# Mutating a minibinder against an IraD/Gp25-like protein

The target was an IraD/Gp25-like domain-containing protein.

Target sequence: MKGMDAKTGKALEEIDHLKQSIIDILTTPVNSRIMRRSYGSRLFELVDKPVNRDLTLEIYAATAEALGKFEMRFKLEKVKMTEVKEGKVTLDLEGLYVPSGKNIRFDGVVV

Starting binder sequence: NDLSDEELAVAARRTFRRYIRIIKRGARGASRAIKRTLAEVFREEFEEELADRTDDKKTVRRFVRKYGRRAEREFAAVQ

Computed backbone of the complex, before any changes:
């Protein structure tokens, strides 16, 4: 793996910022911010429900909705729920990072 | 343990209607890329649900193809 140079370091910072934004969007309940009531996701309503395929679909639909609305740098292409424990959901996300045109993956995103 | 062809067809149609109702919420206002992602999600989960009910993989793939195309049309139509 290449070490930190100016271009490589900047790209890593951008991807880290994107990951932080994705996590913030998915873990912020809608209506929980006074100045941005639509911001966030409805995943908080879903994580304490019994796990079945209907819940899986609801989680995927909620994830797609939230990221499509609030994170324009990332075009979600694949989402998979890998684990549900203790009222949290772990997701693997794959999509296009628009500024670079490259496919990227975020594995193990806990929401 | 395996459903008859007619029983599987009924299950496939019922599952399609249920999954469409759930997934279309994520398609409202969505880009074409997001709608394509939701169609792939539909196909994967629909296939798994039917595969739990029969070992006839050829028939499952046929229903996934049929209802996957219908799901794409449903999501494309969502504003």
């Amino acid at each position: 793996m290449k070490g930190m140079d100016a271009k490589t370091g900047k790209a890593l910072e951008e991807i880290d910022h994107l990951k932080q934004s994705i996590i913030d969007i998915l873990t912020t309940p809608v209506n929980s911010r006074i100045m941005r009531r639509s911001y966030g996701s409805r995943l908080f309503e879903l994580v304490d429900k019994p796990v079945n395929r209907d819940l899986t679909l609801e989680i995927y639909a909620a994830t797609a909705e939230a990221l499509g609305k609030f994170e324009m740098r990332f075009k979600l292409e694949k989402v998979k729920m890998t684990e549900v424990k203790e009222g949290k959901v772990t997701l693997d996300l794959e999509g296009l990072y628009v500024p670079s045109g490259k496919n990227i993956r975020f594995d193990g995103v806990v929401v | 343990n395996d459903l008859s062809d007619e029983e599987l067809a009924v299950a496939a149609r019922r599952t399609f209607r249920r999954y469409i109702r759930i997934i279309k919420r994520g398609a409202r206002g969505a880009s074409r890329a997001i709608k394509r992602t939701l169609a792939e999600v539909f196909r994967e989960e629909f296939e798994e649900e039917l595969a739990d009910r029969t070992d006839d993989k050829k028939t499952v793939r046929r229903f996934v193809r049929k209802y996957g195309r219908r799901a794409e049309r449903e999501f494309a139509a969502v504003q």

All structures and outcomes below were computed, and none was confirmed by experiment.

## Trial 1

Carrying p.Ile34Arg, the design was predicted to bind far more weakly than the parent sequence. On binder helix 2, Ile34 had rested against target Leu76, whereas the variant could not be placed reliably. A long, charged side chain probably suited this hydrophobic contact poorly, and the mutation was dropped.

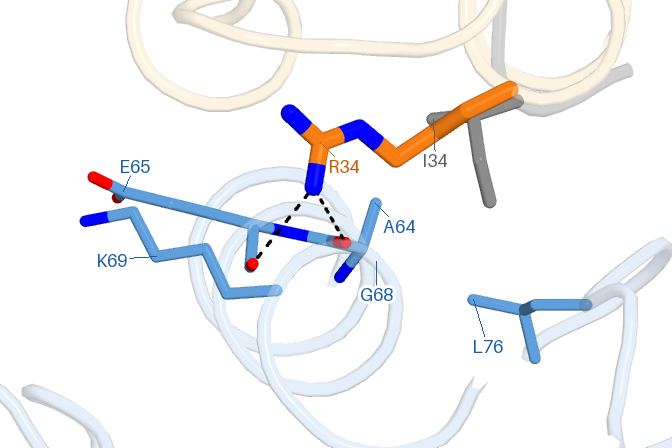
Binder p.Ile34Arg near target Ala64, Glu65 and Leu76, with the old side chain gray, the new one orange and target residues blue. The close-ups each come from a single predicted structure, whose polar contacts are dashed; the description keeps to bonds found in a majority of the models.

## Trial 2

The p.Glu48Asp variant looked neither better nor worse than the parent sequence in predicted binding. Binder Glu48 had lain against target Arg53 and formed a salt bridge with it. The shorter aspartate only grazed that arginine, while binder Ile34 gained contact with target Ala64. Either the bridge was dispensable or the new contact offset its loss. Glu48 was retained.

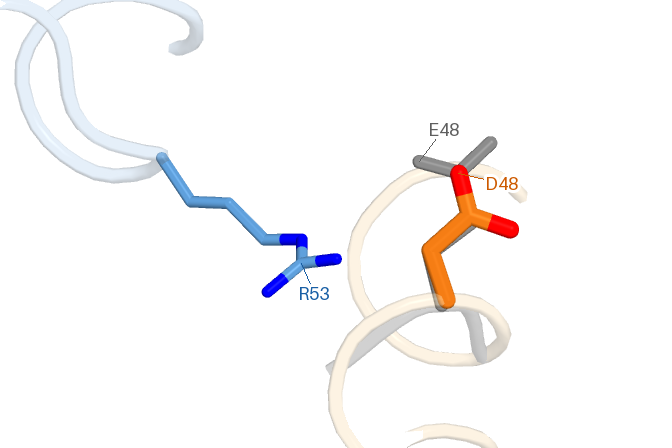
Binder p.Glu48Asp beside target Arg53.

## Trial 3

Together, p.Ile22Trp, p.Glu45Trp and p.Asp52Trp greatly weakened predicted binding and were discarded. Binder Ile22 had nestled against target Asp54, Leu57 and Glu58. Binder Glu45 had also touched Leu57, and binder Asp52 had paired with target Arg53. No dependable complex emerged. Crowding by the large rings and loss of a salt bridge were both plausible causes.

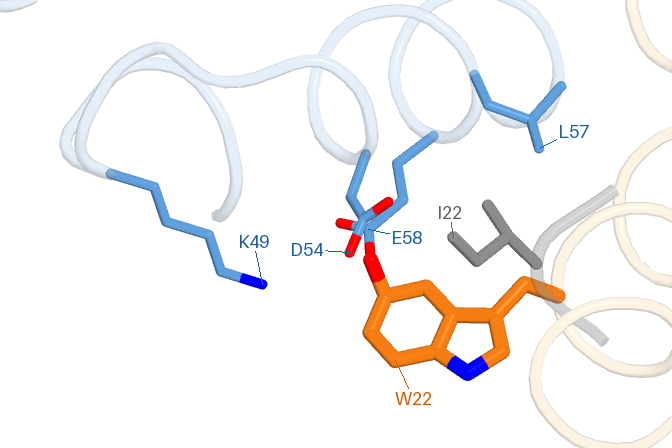
Binder p.Ile22Trp among target Asp54, Leu57 and Glu58.

## Trial 4

With p.Tyr19Met, the design was expected to bind more weakly than the parent sequence, which was kept. Tyr19, on binder helix 1, had leaned on target Leu57. The variant's position was uncertain, but flexible methionine may have been a poor substitute for a broad, rigid ring.

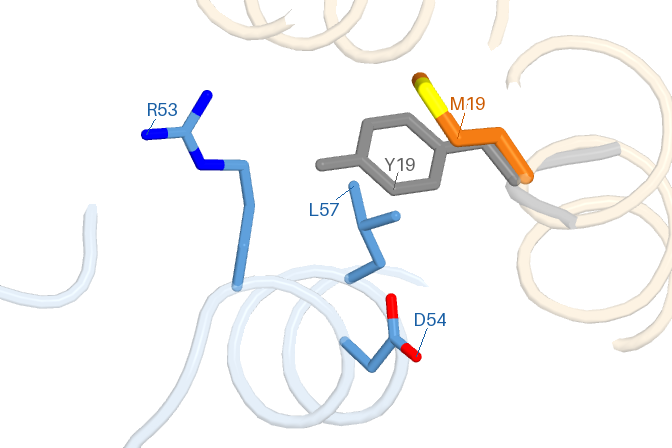
Binder p.Tyr19Met near target Arg53, Asp54 and Leu57.

## Trial 5

The variant combining p.Tyr19Glu, p.Thr37Asn and p.Glu49Asp looked like a worse binder in the prediction and was set aside. In the parent sequence, Tyr19 met target Leu57, Thr37 hydrogen-bonded to the backbone of target Glu77, and Glu49 formed a salt bridge with target Arg53. With all three changed and no trustworthy arrangement, the loss could not be assigned to one mutation.

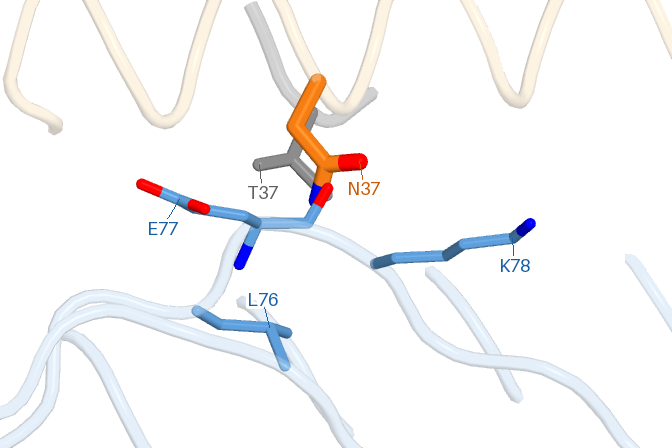
Binder p.Thr37Asn alongside target Leu76, Glu77 and Lys78.

## Trial 6

The p.Val41Phe mutation left predicted binding about as it was. Binder Val41 had touched target Tyr60, and phenylalanine preserved that contact while also reaching target Val79. There appeared to be room for a ring, but the added contact brought no evident benefit, so valine stayed.

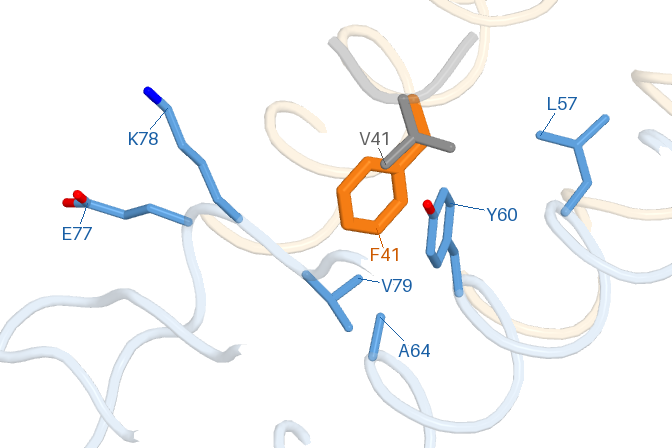
Binder p.Val41Phe near target Leu57, Tyr60 and Val79.

## Trial 7

Carrying p.Glu45Trp alone, the design was predicted to be a much weaker binder and was rejected. Binder Glu45 had sat against target Leu57, and the variant had no well-defined placement. Tryptophan may have been too bulky beside this target helix. This mutation could have sufficed for the loss in trial 3, although the other two were not thereby shown to be harmless.

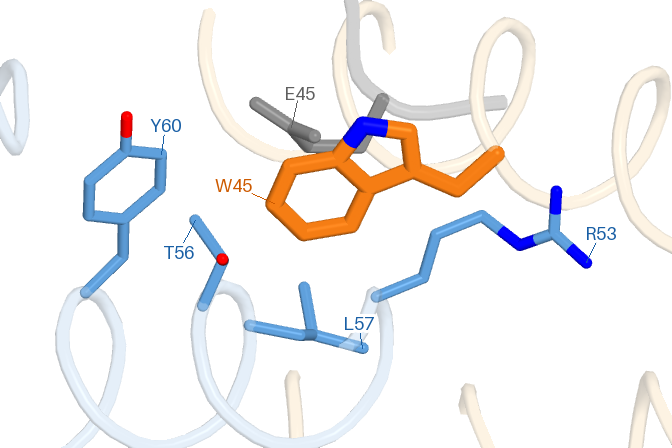
Binder p.Glu45Trp near target Arg53, Leu57 and Tyr60.

## Trial 8

As modelled, the variant with p.Arg18His, p.Tyr19Val and p.Thr37Asn looked like a far worse binder, so the parent sequence stood. Binder Arg18 had formed a salt bridge with target Asp54, which the shorter, mostly neutral histidine was unlikely to maintain. The binder's partners for target Leu57 and Glu77 changed too, and the uncertain complex left these effects unresolved.

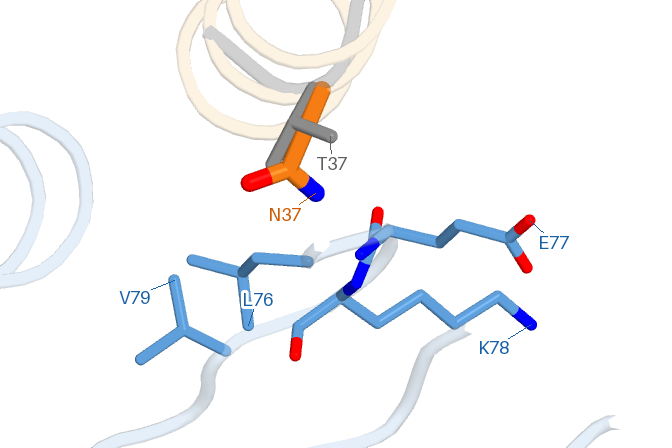
Binder p.Thr37Asn laid onto the earlier design's pose, beside target Leu76 through Val79.

## Trial 9

The computed effect of p.Tyr19Gln, p.Ile23Trp and p.Gly26Glu was to weaken binding sharply, and none was kept. Binder Tyr19 and Ile23 had both contacted target Leu57, while binder Gly26 skimmed target Ala61 and Glu65. The variant found no convincing fit. Loss of the tyrosine ring, added bulk or a negative charge near Glu65 could each have contributed.

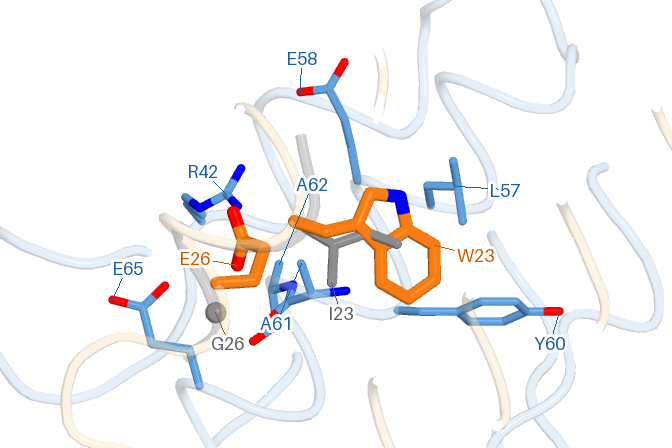
Binder p.Gly26Glu and p.Ile23Trp laid onto the earlier design's pose, near target Leu57, Ala61 and Glu65.

## Trial 10

With p.Tyr19Leu, the design was expected to bind far more weakly than the parent sequence, and tyrosine remained. The structure was too uncertain to show whether leucine still reached target Leu57. Together with trial 4, this suggested that hydrophobicity alone was insufficient here and that tyrosine's shape or hydroxyl mattered.

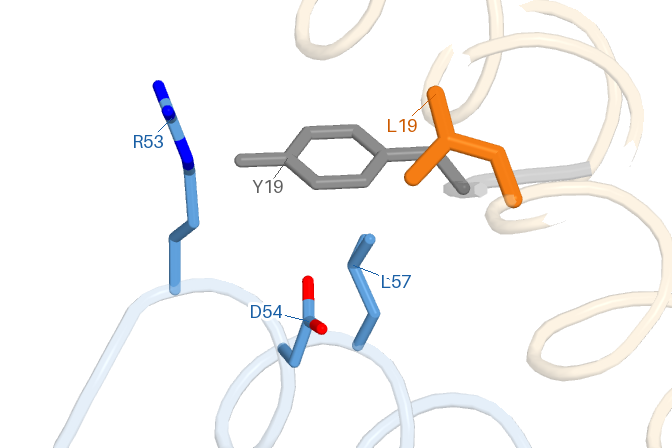
Binder p.Tyr19Leu near target Arg53, Asp54 and Leu57.

## Trial 11

The p.Leu38Phe variant looked like a far better binder in the prediction and became the parent sequence. On binder helix 2, Leu38 had only brushed target Ala64, whereas phenylalanine settled against both Ala64 and Tyr60. The ring probably filled space left open beside the small alanine.

Elsewhere, binder Ser31 gained a hydrogen bond to the backbone of target Leu76, and binder Arg25 came to rest against target Arg42. Packing against target Glu77 passed from binder Thr37 to Ile34.

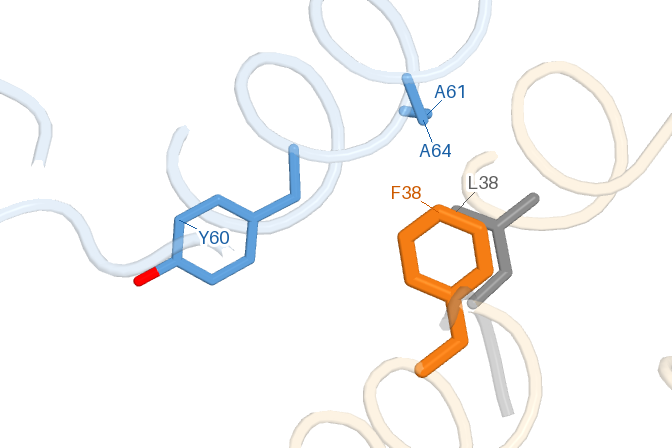
Binder p.Leu38Phe beside target Tyr60, Ala61 and Ala64.

## Trial 12

Together, p.Ile34Met, p.Thr37Asn and p.Glu45Ser strengthened predicted binding, and all were carried forward. Binder Met34 preserved isoleucine's contacts with target Leu76, Glu77 and Lys78. Binder Thr37 had hydrogen-bonded to the backbone of target Glu77, whereas Asn37 bonded farther along that strand, at Val79, and lay against Lys78.

The small binder Ser45 largely gave up glutamate's contacts with target Arg53 and Leu57, while binder Phe38 gained target Ala61. No mutation could be credited alone. Asn37 had also appeared in two rejected combinations, showing how little a group's outcome says about each member.

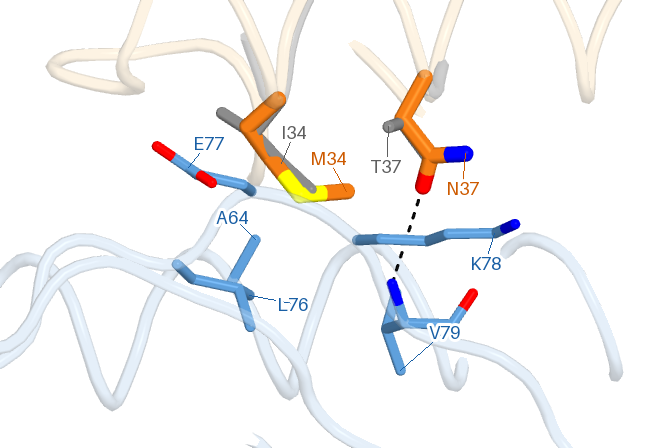
Binder p.Ile34Met and p.Thr37Asn with target Ala64 and Leu76 through Val79.

## Trial 13

Carrying p.Ile23Lys, p.Glu48His and p.Glu49Asp, the design was predicted to bind much more weakly and was dropped. Binder Ile23 had covered target Leu57, and both glutamates had formed salt bridges with target Arg53. The variant's orientation was unresolved. Adding charge at a hydrophobic contact may have been costly, as may disturbing two bridges at once.

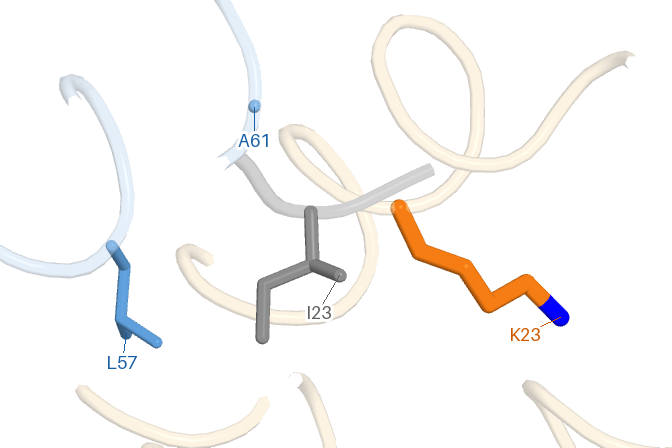
Binder p.Ile23Lys near target Leu57 and Ala61.

## Trial 14

As modelled, the p.Asn37Trp variant looked like a better binder and replaced the parent sequence. Like asparagine, tryptophan touched target Lys78 and hydrogen-bonded to the backbone of target Val79, but it also packed against Val79. Binder Met34 lost contact with Lys78. The indole probably suited this strand by combining a hydrogen-bond donor with a broad nonpolar face.

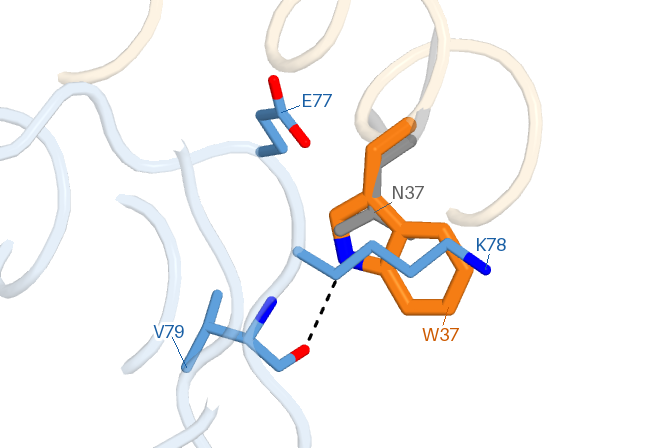
Binder p.Asn37Trp alongside target Glu77, Lys78 and Val79.

## Trial 15

The binder mutation p.Arg53Met left computed binding essentially unchanged and was not adopted. Neither side chain at this helix 2 position made a persistent contact with the target, which likely explained why removing the charge mattered little.

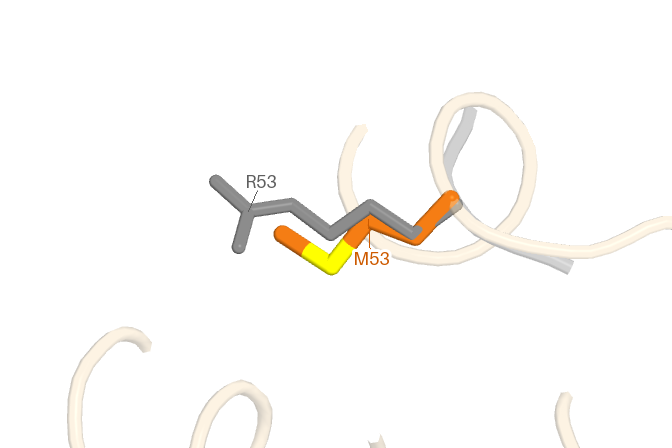
Binder p.Arg53Met, with no target residue close enough to draw.

## Trial 16

With p.Gly26Leu, the design was expected to bind far more weakly than the parent sequence, so glycine stayed. Binder Gly26 had lightly touched target Ala61, Ala64 and Glu65, while leucine pressed against target Tyr60 and Ala61.

Binder Arg25 moved away from the like charge of target Arg42 but lost its salt bridge with target Glu65, and binder Ser31 lost its hydrogen bond to target Leu76. The added bulk probably shifted the binder, gaining local contact at the expense of the wider fit.

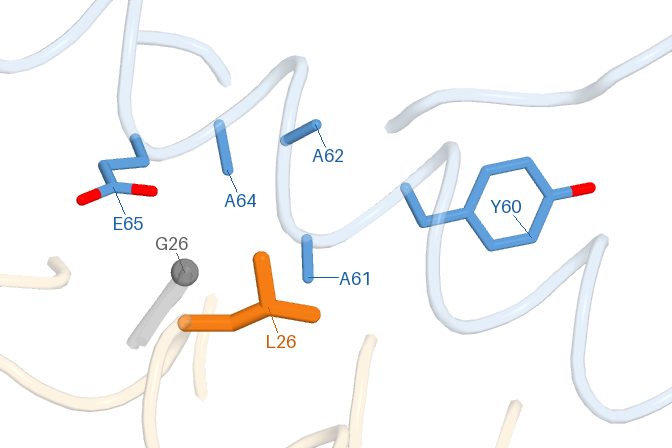
Binder p.Gly26Leu near target Tyr60, Ala61, Ala64 and Glu65.

## Resulting design

The best design came from trial 14 and carried p.Ile34Met, p.Thr37Trp, p.Leu38Phe and p.Glu45Ser. It was predicted to bind far better than the starting sequence, with a confidently modelled interface.

Final binder sequence: NDLSDEELAVAARRTFRRYIRIIKRGARGASRAMKRWFAEVFRESFEEELADRTDDKKTVRRFVRKYGRRAEREFAAVQ

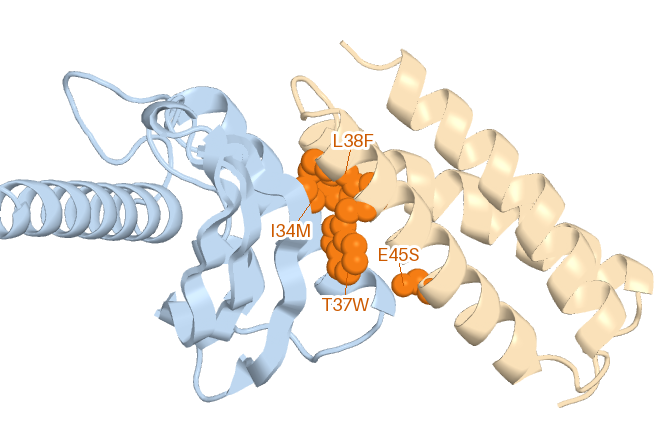
The final complex, with the target pale blue, the binder pale orange and side chains that differ from the start as orange spheres.

## What the predictions favored

On binder helix 2, the predictions favored phenylalanine at 38 against target Tyr60, Ala61 and Ala64, and tryptophan at 37 for packing and backbone hydrogen bonding at target Val79. Position 34 suited a nonpolar residue beside target Leu76, and position 41 accepted valine or phenylalanine.

On binder helix 1, they favored keeping Tyr19, Ile22 and Ile23 around target Leu57, with glycine at 26. Salt bridges joined binder Arg18 to target Asp54, binder Arg25 to target Glu65, and binder Glu48, Glu49 and Asp52 to target Arg53. Of these charged residues and the two isoleucines, only Glu48 was changed alone, and it tolerated aspartate.

The clearest binder changes to avoid were arginine at 34, tryptophan at 45, leucine at 26, and methionine or leucine at 19. Larger side chains helped predicted binding at 37 and 38, but extra contact elsewhere did not guarantee a gain.